The starting design is a 71-residue minibinder that rests its third and fourth helices against a DUF523 domain-containing protein from Thermoprotei.

Target sequence: MGDARGMKIAVVAHCILNQNTVAPGLASHKGTVESLVKLLVDKGYGIVQLPCPEATYLGMNRWWMTKNQYDTPNYRAHCRHILEPTLTLLQELTGKGAQYIVIGIKGSPSCGIYTTTKGEWRGDPSTATGTQTTKASEPGLFMEELFAQIKSKGIKEPTKVLEISHEEISKKGLPKEIANQL

Starting binder: MLEEAIRVAEKAAAEGNESAKELLKYLYPGTVAEKDRKRFFGLLWDVLDYANKKGYYDDYDTVLFYMNAVN

Structure prediction before any mutation:
Amino acid sequence: MGDARGMKIAVVAHCILNQNTVAPGLASHKGTVESLVKLLVDKGYGIVQLPCPEATYLGMNRWWMTKNQYDTPNYRAHCRHILEPTLTLLQELTGKGAQYIVIGIKGSPSCGIYTTTKGEWRGDPSTATGTQTTKASEPGLFMEELFAQIKSKGIKEPTKVLEISHEEISKKGLPKEIANQL
Amino acid sequence: MLEEAIRVAEKAAAEGNESAKELLKYLYPGTVAEKDRKRFFGLLWDVLDYANKKGYYDDYDTVLFYMNAVN
């Protein structure tokens, strides 16, 4: 038997493999987003888990915040710092011919791919009145930094980028349109 | 963490921020009655907004980390 490596990689937002890091009240699974993870395994993907930029910056008791509320030079620098091991790994793997996809979180301020959430949300349950958020057609901050670093370091682009809602998956299962792309 | 939040609020108050002046009344005693929690967190958010608009991102983080610690 020769080397059995498939050279096919899924780079996933942290909470896809570890729901315990999501902001208080927002976990929709006990541990992993199982239906997605099982399909990735069945399709022969090696899985690279991104660090959680929000939990590693603000901790487990953090307020949920919007993209614009996270968007400071300090948070962006944090995002770049914690991405370095993943970027090094992707550079090595793609240099050997591996292909990879990126899976983010629909609407996430940090981990959105196509959609994020913006607005002046205050998060205090006792003052939530008048708080407004909106969806925006742009990546979250962490994904912005990831894609910027991939480009600036000359790392091969992902073959696909996808986003999922772990809440929708917990209610309705993995969408066929996501499954068909794996 | 309280001492650092006080220093940020004192700076904002000295610069004329009225929410910071009121916030200090809650920060100096070190405790907040349950009936005042809504106002207290609203004032913290006002100071966060102020720090962000001024580009005082270290002050922003100081208040943000404090707010998460007392949440």

Helix 3 lies against the target's loop residues Trp63 and Arg122, while helix 4 runs past the target's Tyr57, Leu58, Thr72 and Asn74. All structures and binding effects here are computed, not measured. Mutations always refer to the binder.

## Trial 1: K38Y, D61Y, L64I, F65M

What do these four mutations do together?

Prediction: They are expected to hurt badly, leaving no reliable pose. Binder Asp61 had hydrogen-bonded to target Tyr57 and Asn74, binder Leu64 and Phe65 had packed on target Leu58, and binder Lys38 was peripheral. No single mutation can be blamed, and the starting design stays.

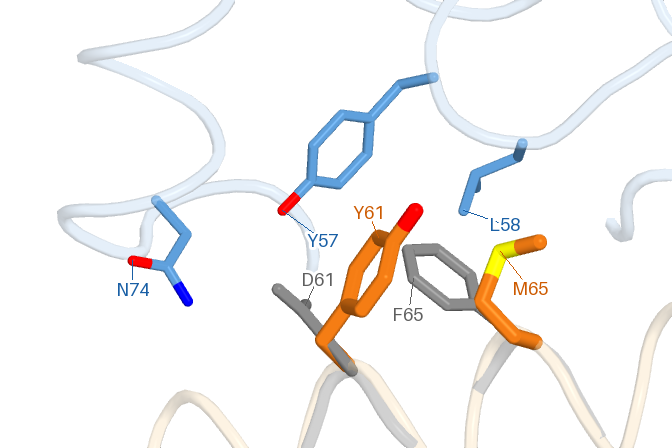
D61Y and F65M overlaid on the earlier pose near target Tyr57, Leu58 and Asn74, with old side chains gray, new ones orange and target residues blue. Dashes in these pictures mark polar contacts in a single prediction; some don't hold up in repeat predictions, and the text doesn't count them.

## Trial 2: Y57K

Can lysine replace the binder's Tyr57 in helix 4?

Prediction: Binding is predicted to suffer greatly, and the binder finds no dependable placement. The tyrosine lay against target Thr72 and Pro73, a surface that probably suits a flat ring better than a flexible, charged chain.

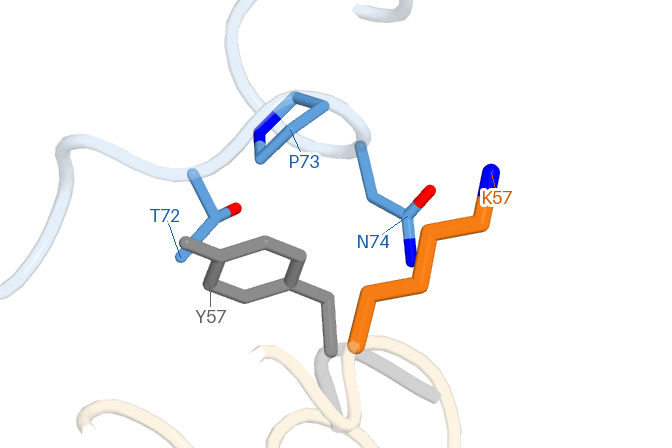
Y57K overlaid on the earlier pose beside target Thr72, Pro73 and Asn74.

## Trial 3: N52Q

What happens when this helix 3 amide grows by one carbon?

Prediction: N52Q is expected to help and becomes the running best. Asparagine made no lasting contact, whereas glutamine reaches the backbone of target Asn68 with a hydrogen bond. Binder Trp45 also gains packing against target Met65.

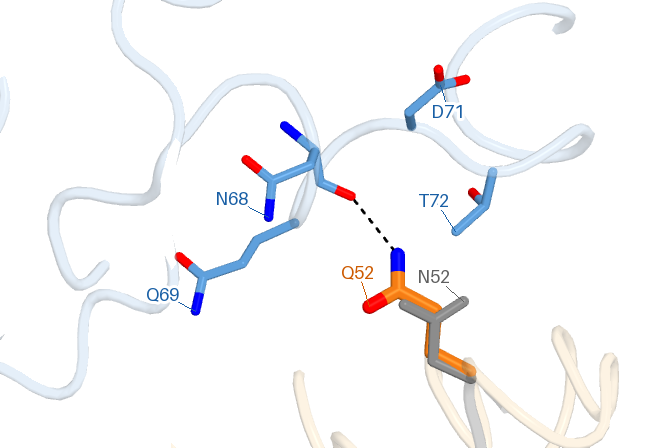
N52Q near target Asn68, Gln69, Asp71 and Thr72.

## Trial 4: Q52L

What if position 52 is nonpolar?

Prediction: Little change is expected, so Gln52 stays. Leucine loses the hydrogen bond and only grazes target Asn68 and Thr72, which suggests that the bond alone does not explain glutamine's advantage over asparagine.

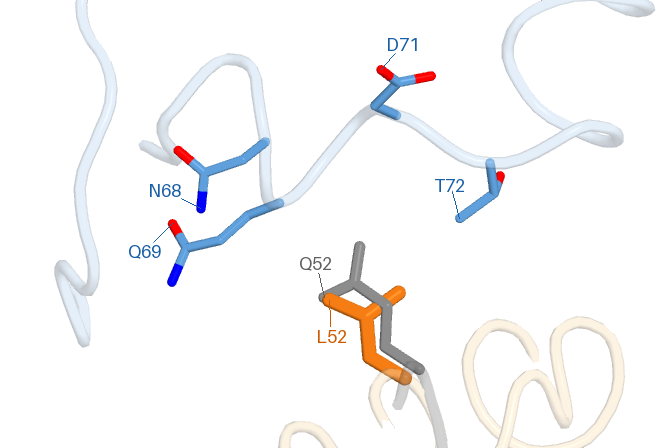
Q52L near target Asn68, Gln69, Asp71 and Thr72.

## Trial 5: L64F

How does an aromatic ring fare at position 64 in helix 4?

Prediction: L64F is predicted to impair binding severely. Phenylalanine keeps leucine's contacts with target Leu58 and Met65 and adds target Tyr70. Those contacts do not explain the loss, though the ring may be too bulky.

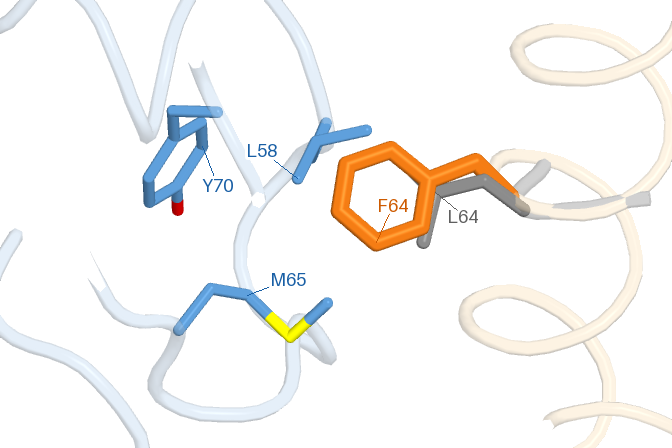
L64F among target Leu58, Met65 and Tyr70.

## Trial 6: Y60N

Can a small polar residue stand in for Tyr60 in helix 4?

Prediction: This is expected to hurt greatly, and no credible pose emerges. The binder's tyrosine packed on target Thr72 while hydrogen-bonding to the backbone of target Gln69. Asparagine is probably too short to do both.

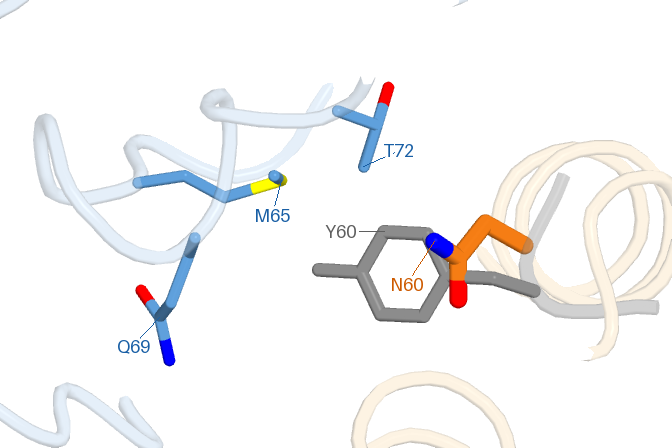
Y60N overlaid on the earlier pose near target Met65, Gln69 and Thr72.

## Trial 7: W45I

What does isoleucine do in place of Trp45 in helix 3?

Prediction: It is predicted to impair binding sharply, leaving the placement uncertain. Tryptophan spanned target Met65, Gln69 and Arg122. Isoleucine is also hydrophobic, but likely lacks the breadth to cover them.

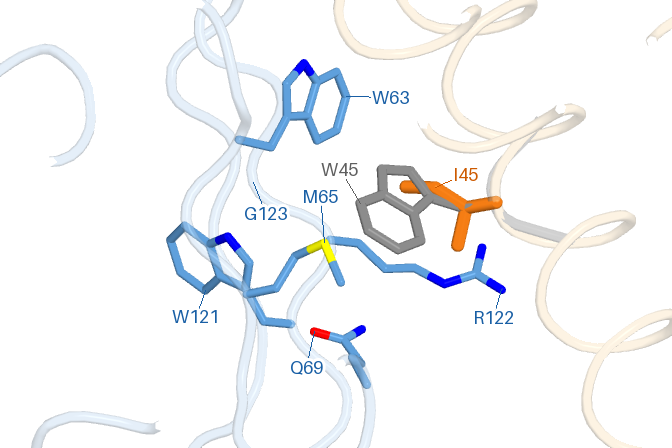
W45I overlaid on the earlier pose near target Trp63, Met65, Gln69 and Arg122.

## Trial 8: F41E

What if the binder's Phe41 becomes acidic?

Prediction: Binding is expected to stay about the same, and the mutation is not kept. Glutamate packs against target Trp63 as phenylalanine did, so this helix 3 position does not seem to need a ring.

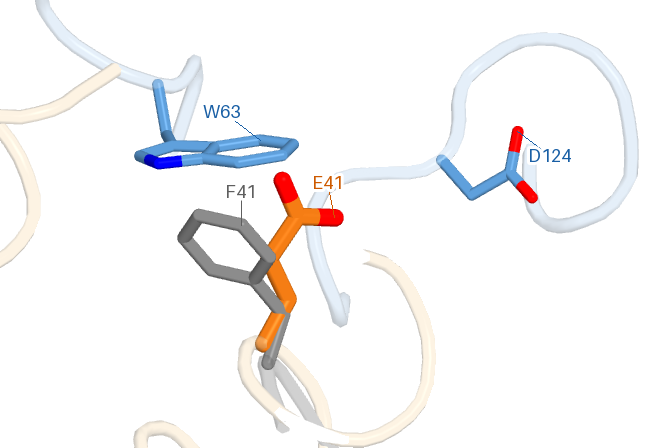
F41E near target Trp63 and Asp124.

## Trial 9: L48A

What comes of trimming Leu48 in helix 3?

Prediction: L48A is predicted to improve binding and joins the running best. Neither side chain touches the target consistently, but binder Asp61 now packs on target Tyr57, and binder Asn68 on target Asn61. The effect looks indirect, perhaps from the helices settling differently.

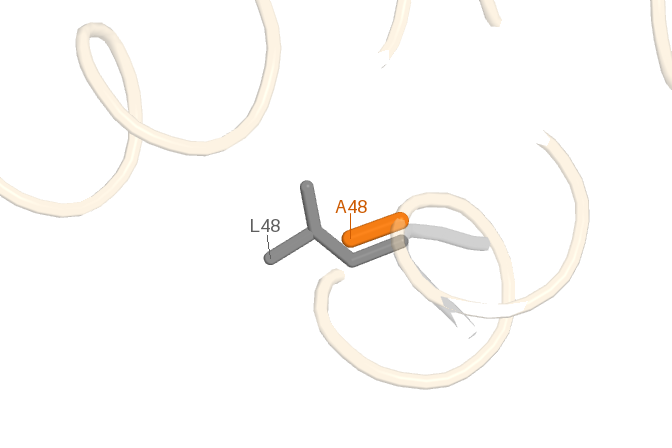
L48A, with no target residue close enough to draw.

## Trial 10: A14K, F41V, V47L, F65I

How do these changes across helices 1, 3 and 4 combine?

Prediction: The set is expected to help, and all four carry forward. Binder positions 14 and 47 stay off the interface, Val41 takes over the packing on target Trp63, and Ile65, like the phenylalanine before it, only brushes target Leu58.

Binder Met67 gains a backbone hydrogen bond to target Trp63, and binder Asn71 gains one to the backbone of target Arg62, while binder Asn68 loses its bond to the Trp63 backbone. The credit cannot be assigned to any one mutation.

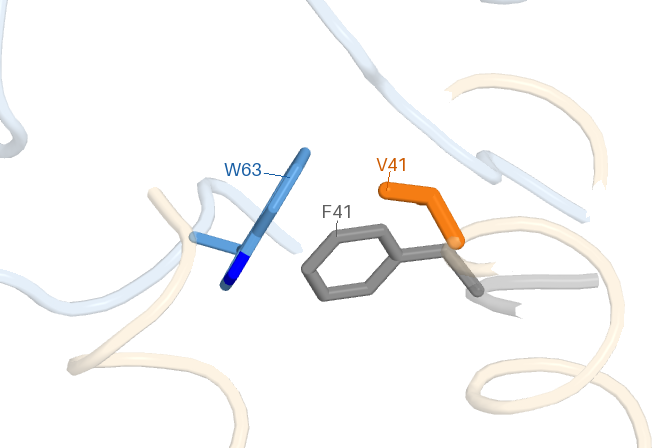
F41V beside target Trp63.

## Trial 11: N71Q

Does a longer amide at the binder's C-terminus matter?

Prediction: The expected effect is negligible, so Asn71 stays. Glutamine still packs on target Trp63 and bonds to the backbone of target Asn61, but not that of Arg62. Binder Asn68 regains its bond to the target's Trp63 backbone, perhaps compensating.

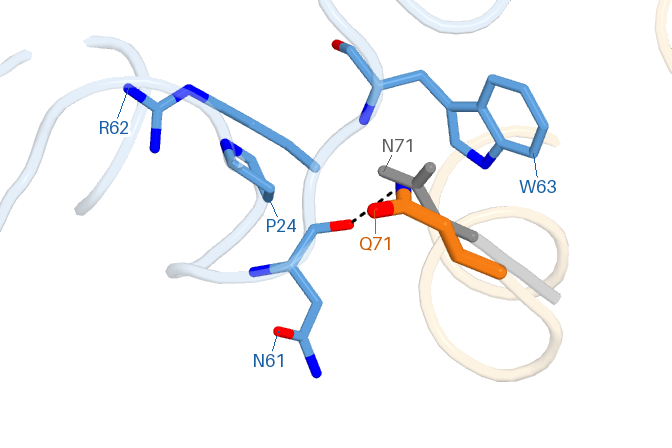
N71Q near target Pro24, Asn61, Arg62 and Trp63.

## Trial 12: D61F

What happens when Asp61 in helix 4 becomes phenylalanine?

Prediction: D61F is predicted to impair binding heavily. The ring cannot make aspartate's hydrogen bonds to target Tyr57 and Asn74, and lands on target Tyr114 and Ser137 in a shifted pose. Binder Leu64 also leaves target Leu58. The polar bonds probably help hold the helix in place.

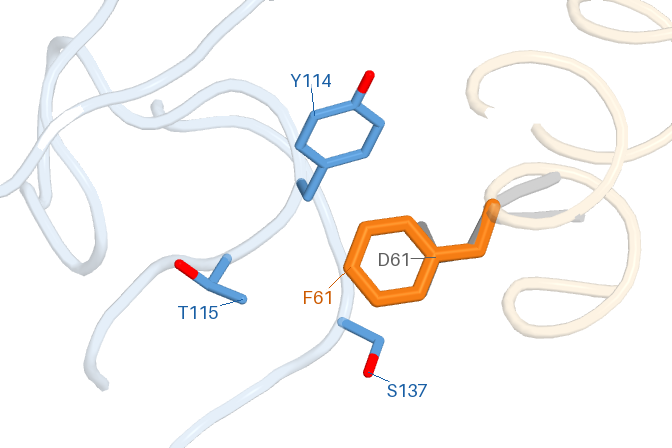
D61F near target Tyr114, Thr115 and Ser137, with the old binder overlaid on the new pose.

## Trial 13: D58L

Can leucine take the place of Asp58 in helix 4?

Prediction: The swap is expected to hurt badly, with no trustworthy pose. Aspartate hydrogen-bonded to target Asn74. Leucine is similar in size but offers that amide no partner, a likely reason for the loss.

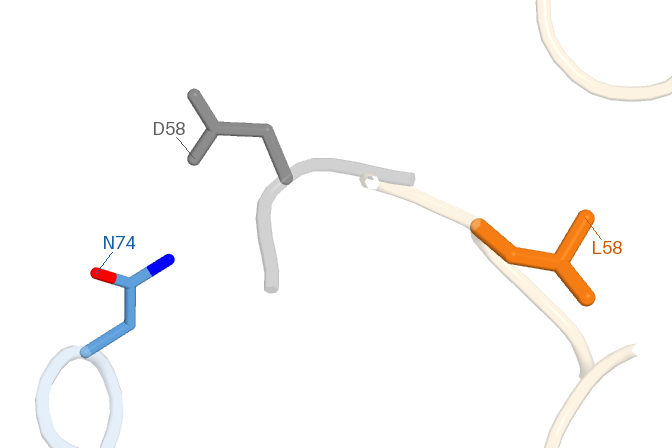
D58L overlaid on the earlier pose beside target Asn74.

## Trial 14: D49E

What does a longer acid do at position 49 in helix 3?

Prediction: Binding is predicted to be essentially unchanged, and Asp49 stays. Either acid forms a salt bridge with target Arg122 while sitting near the like charge of target Glu120.

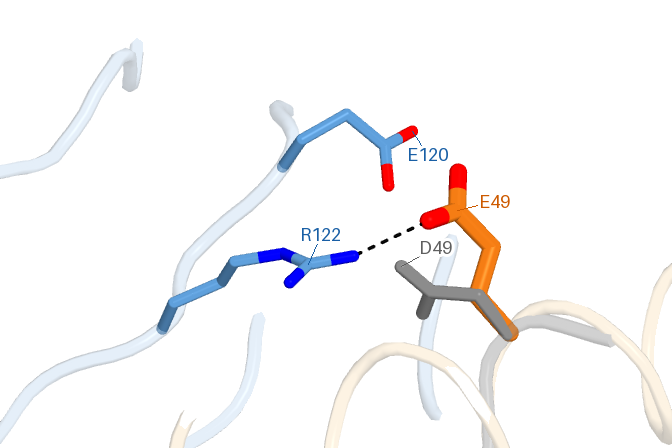
D49E near target Glu120 and Arg122.

## Trial 15: L64V

How does a smaller hydrophobic residue fare at position 64?

Prediction: L64V is expected to hurt. Valine still touches target Leu58 but no longer reaches Met65, and hydrogen bonds around the binder's C-terminus rearrange. With phenylalanine also unfavorable, leucine seems to be the size that fits.

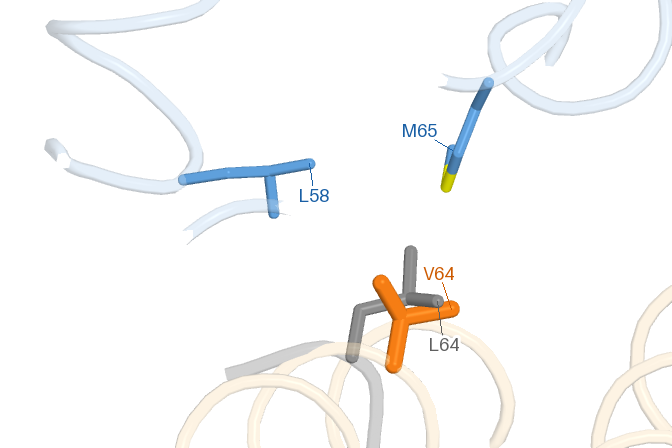
L64V near target Leu58 and Met65.

## Trial 16: A12L, V41F, Y60H, V70T

What is the joint effect of these four substitutions?

Prediction: They are predicted to impair binding greatly, and no convincing pose remains. Binder Ala12 was off the interface, Val41 packed on target Trp63, and Val70 skimmed it. Losing binder Tyr60's hold on target Gln69 and Thr72 is a plausible cause, given Y60N, but this trial does not isolate it.

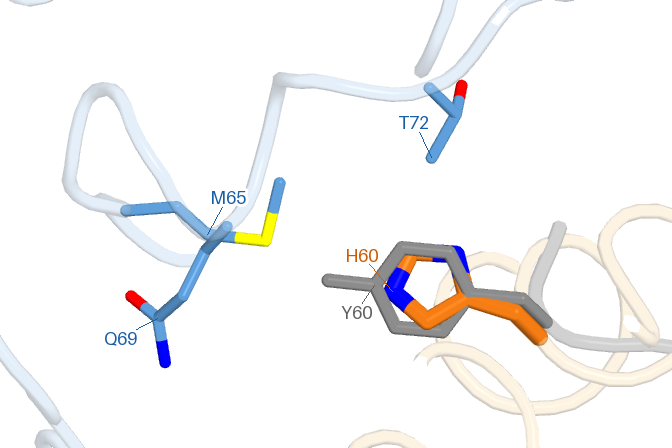
Y60H overlaid on the earlier pose near target Met65, Gln69 and Thr72.

## Trial 17: Q52R, D58S, D61E, V70A

What follows from changing three polar contacts and shortening Val70?

Prediction: The combination is expected to hurt and is not kept. Binder Arg52 trades the bond to target Asn68 for a salt bridge with target Glu120, and Ala70 loses a faint contact with target Trp63. Binder Ser58 and Glu61 both give up hydrogen bonds to target Asn74, though Glu61 still bonds to target Tyr57. Releasing Asn74 may be the cost, but the effects cannot be separated.

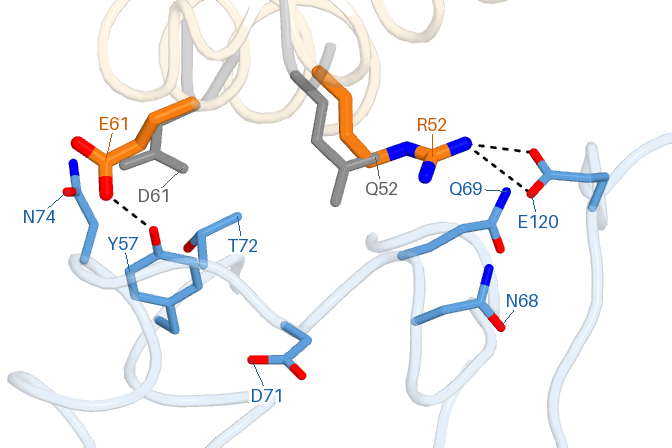
Q52R and D61E near target Tyr57, Asn68, Asn74 and Glu120.

## What the target wants

The best design comes from trial 10 and carries A14K, F41V, V47L, L48A, N52Q and F65I. Its interface is modelled with confidence, and it is predicted to bind far better than the start.

Final binder: MLEEAIRVAEKAAKEGNESAKELLKYLYPGTVAEKDRKRFVGLLWDLADYAQKKGYYDDYDTVLIYMNAVN

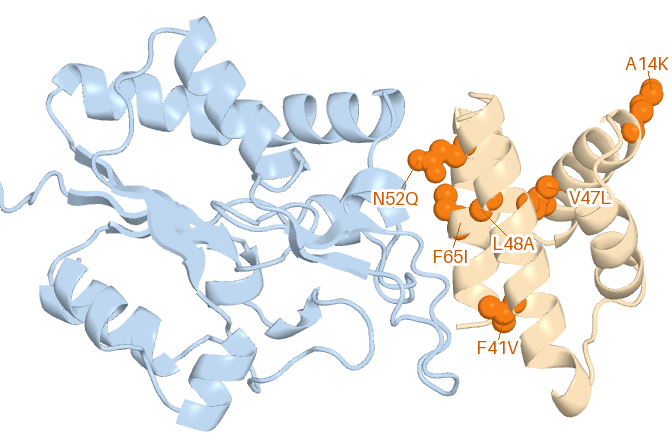
The final complex, with the target pale blue, the binder pale orange and side chains that differ from the start as orange spheres.

The predictions favor large aromatics at three binder positions: Trp45 against target Trp63, Met65 and Arg122, Tyr57 on target Thr72 and Pro73, and Tyr60 at target Gln69 and Thr72. They also favor Asp58 and Asp61 as hydrogen-bond partners for target Asn74, and a medium-sized leucine at 64 against target Leu58 and Met65. Binder Asp46 and Asp49 pair with target Arg122, although neither was tested without its charge.

Binder positions 41, 49 and 71 tolerate the substitutions tried there. Position 52 favors glutamine, with leucine about equal, and position 48 prefers alanine to leucine. The predictions argue against giving up the three aromatics, putting hydrophobic residues at 58 or 61, or changing the size of Leu64.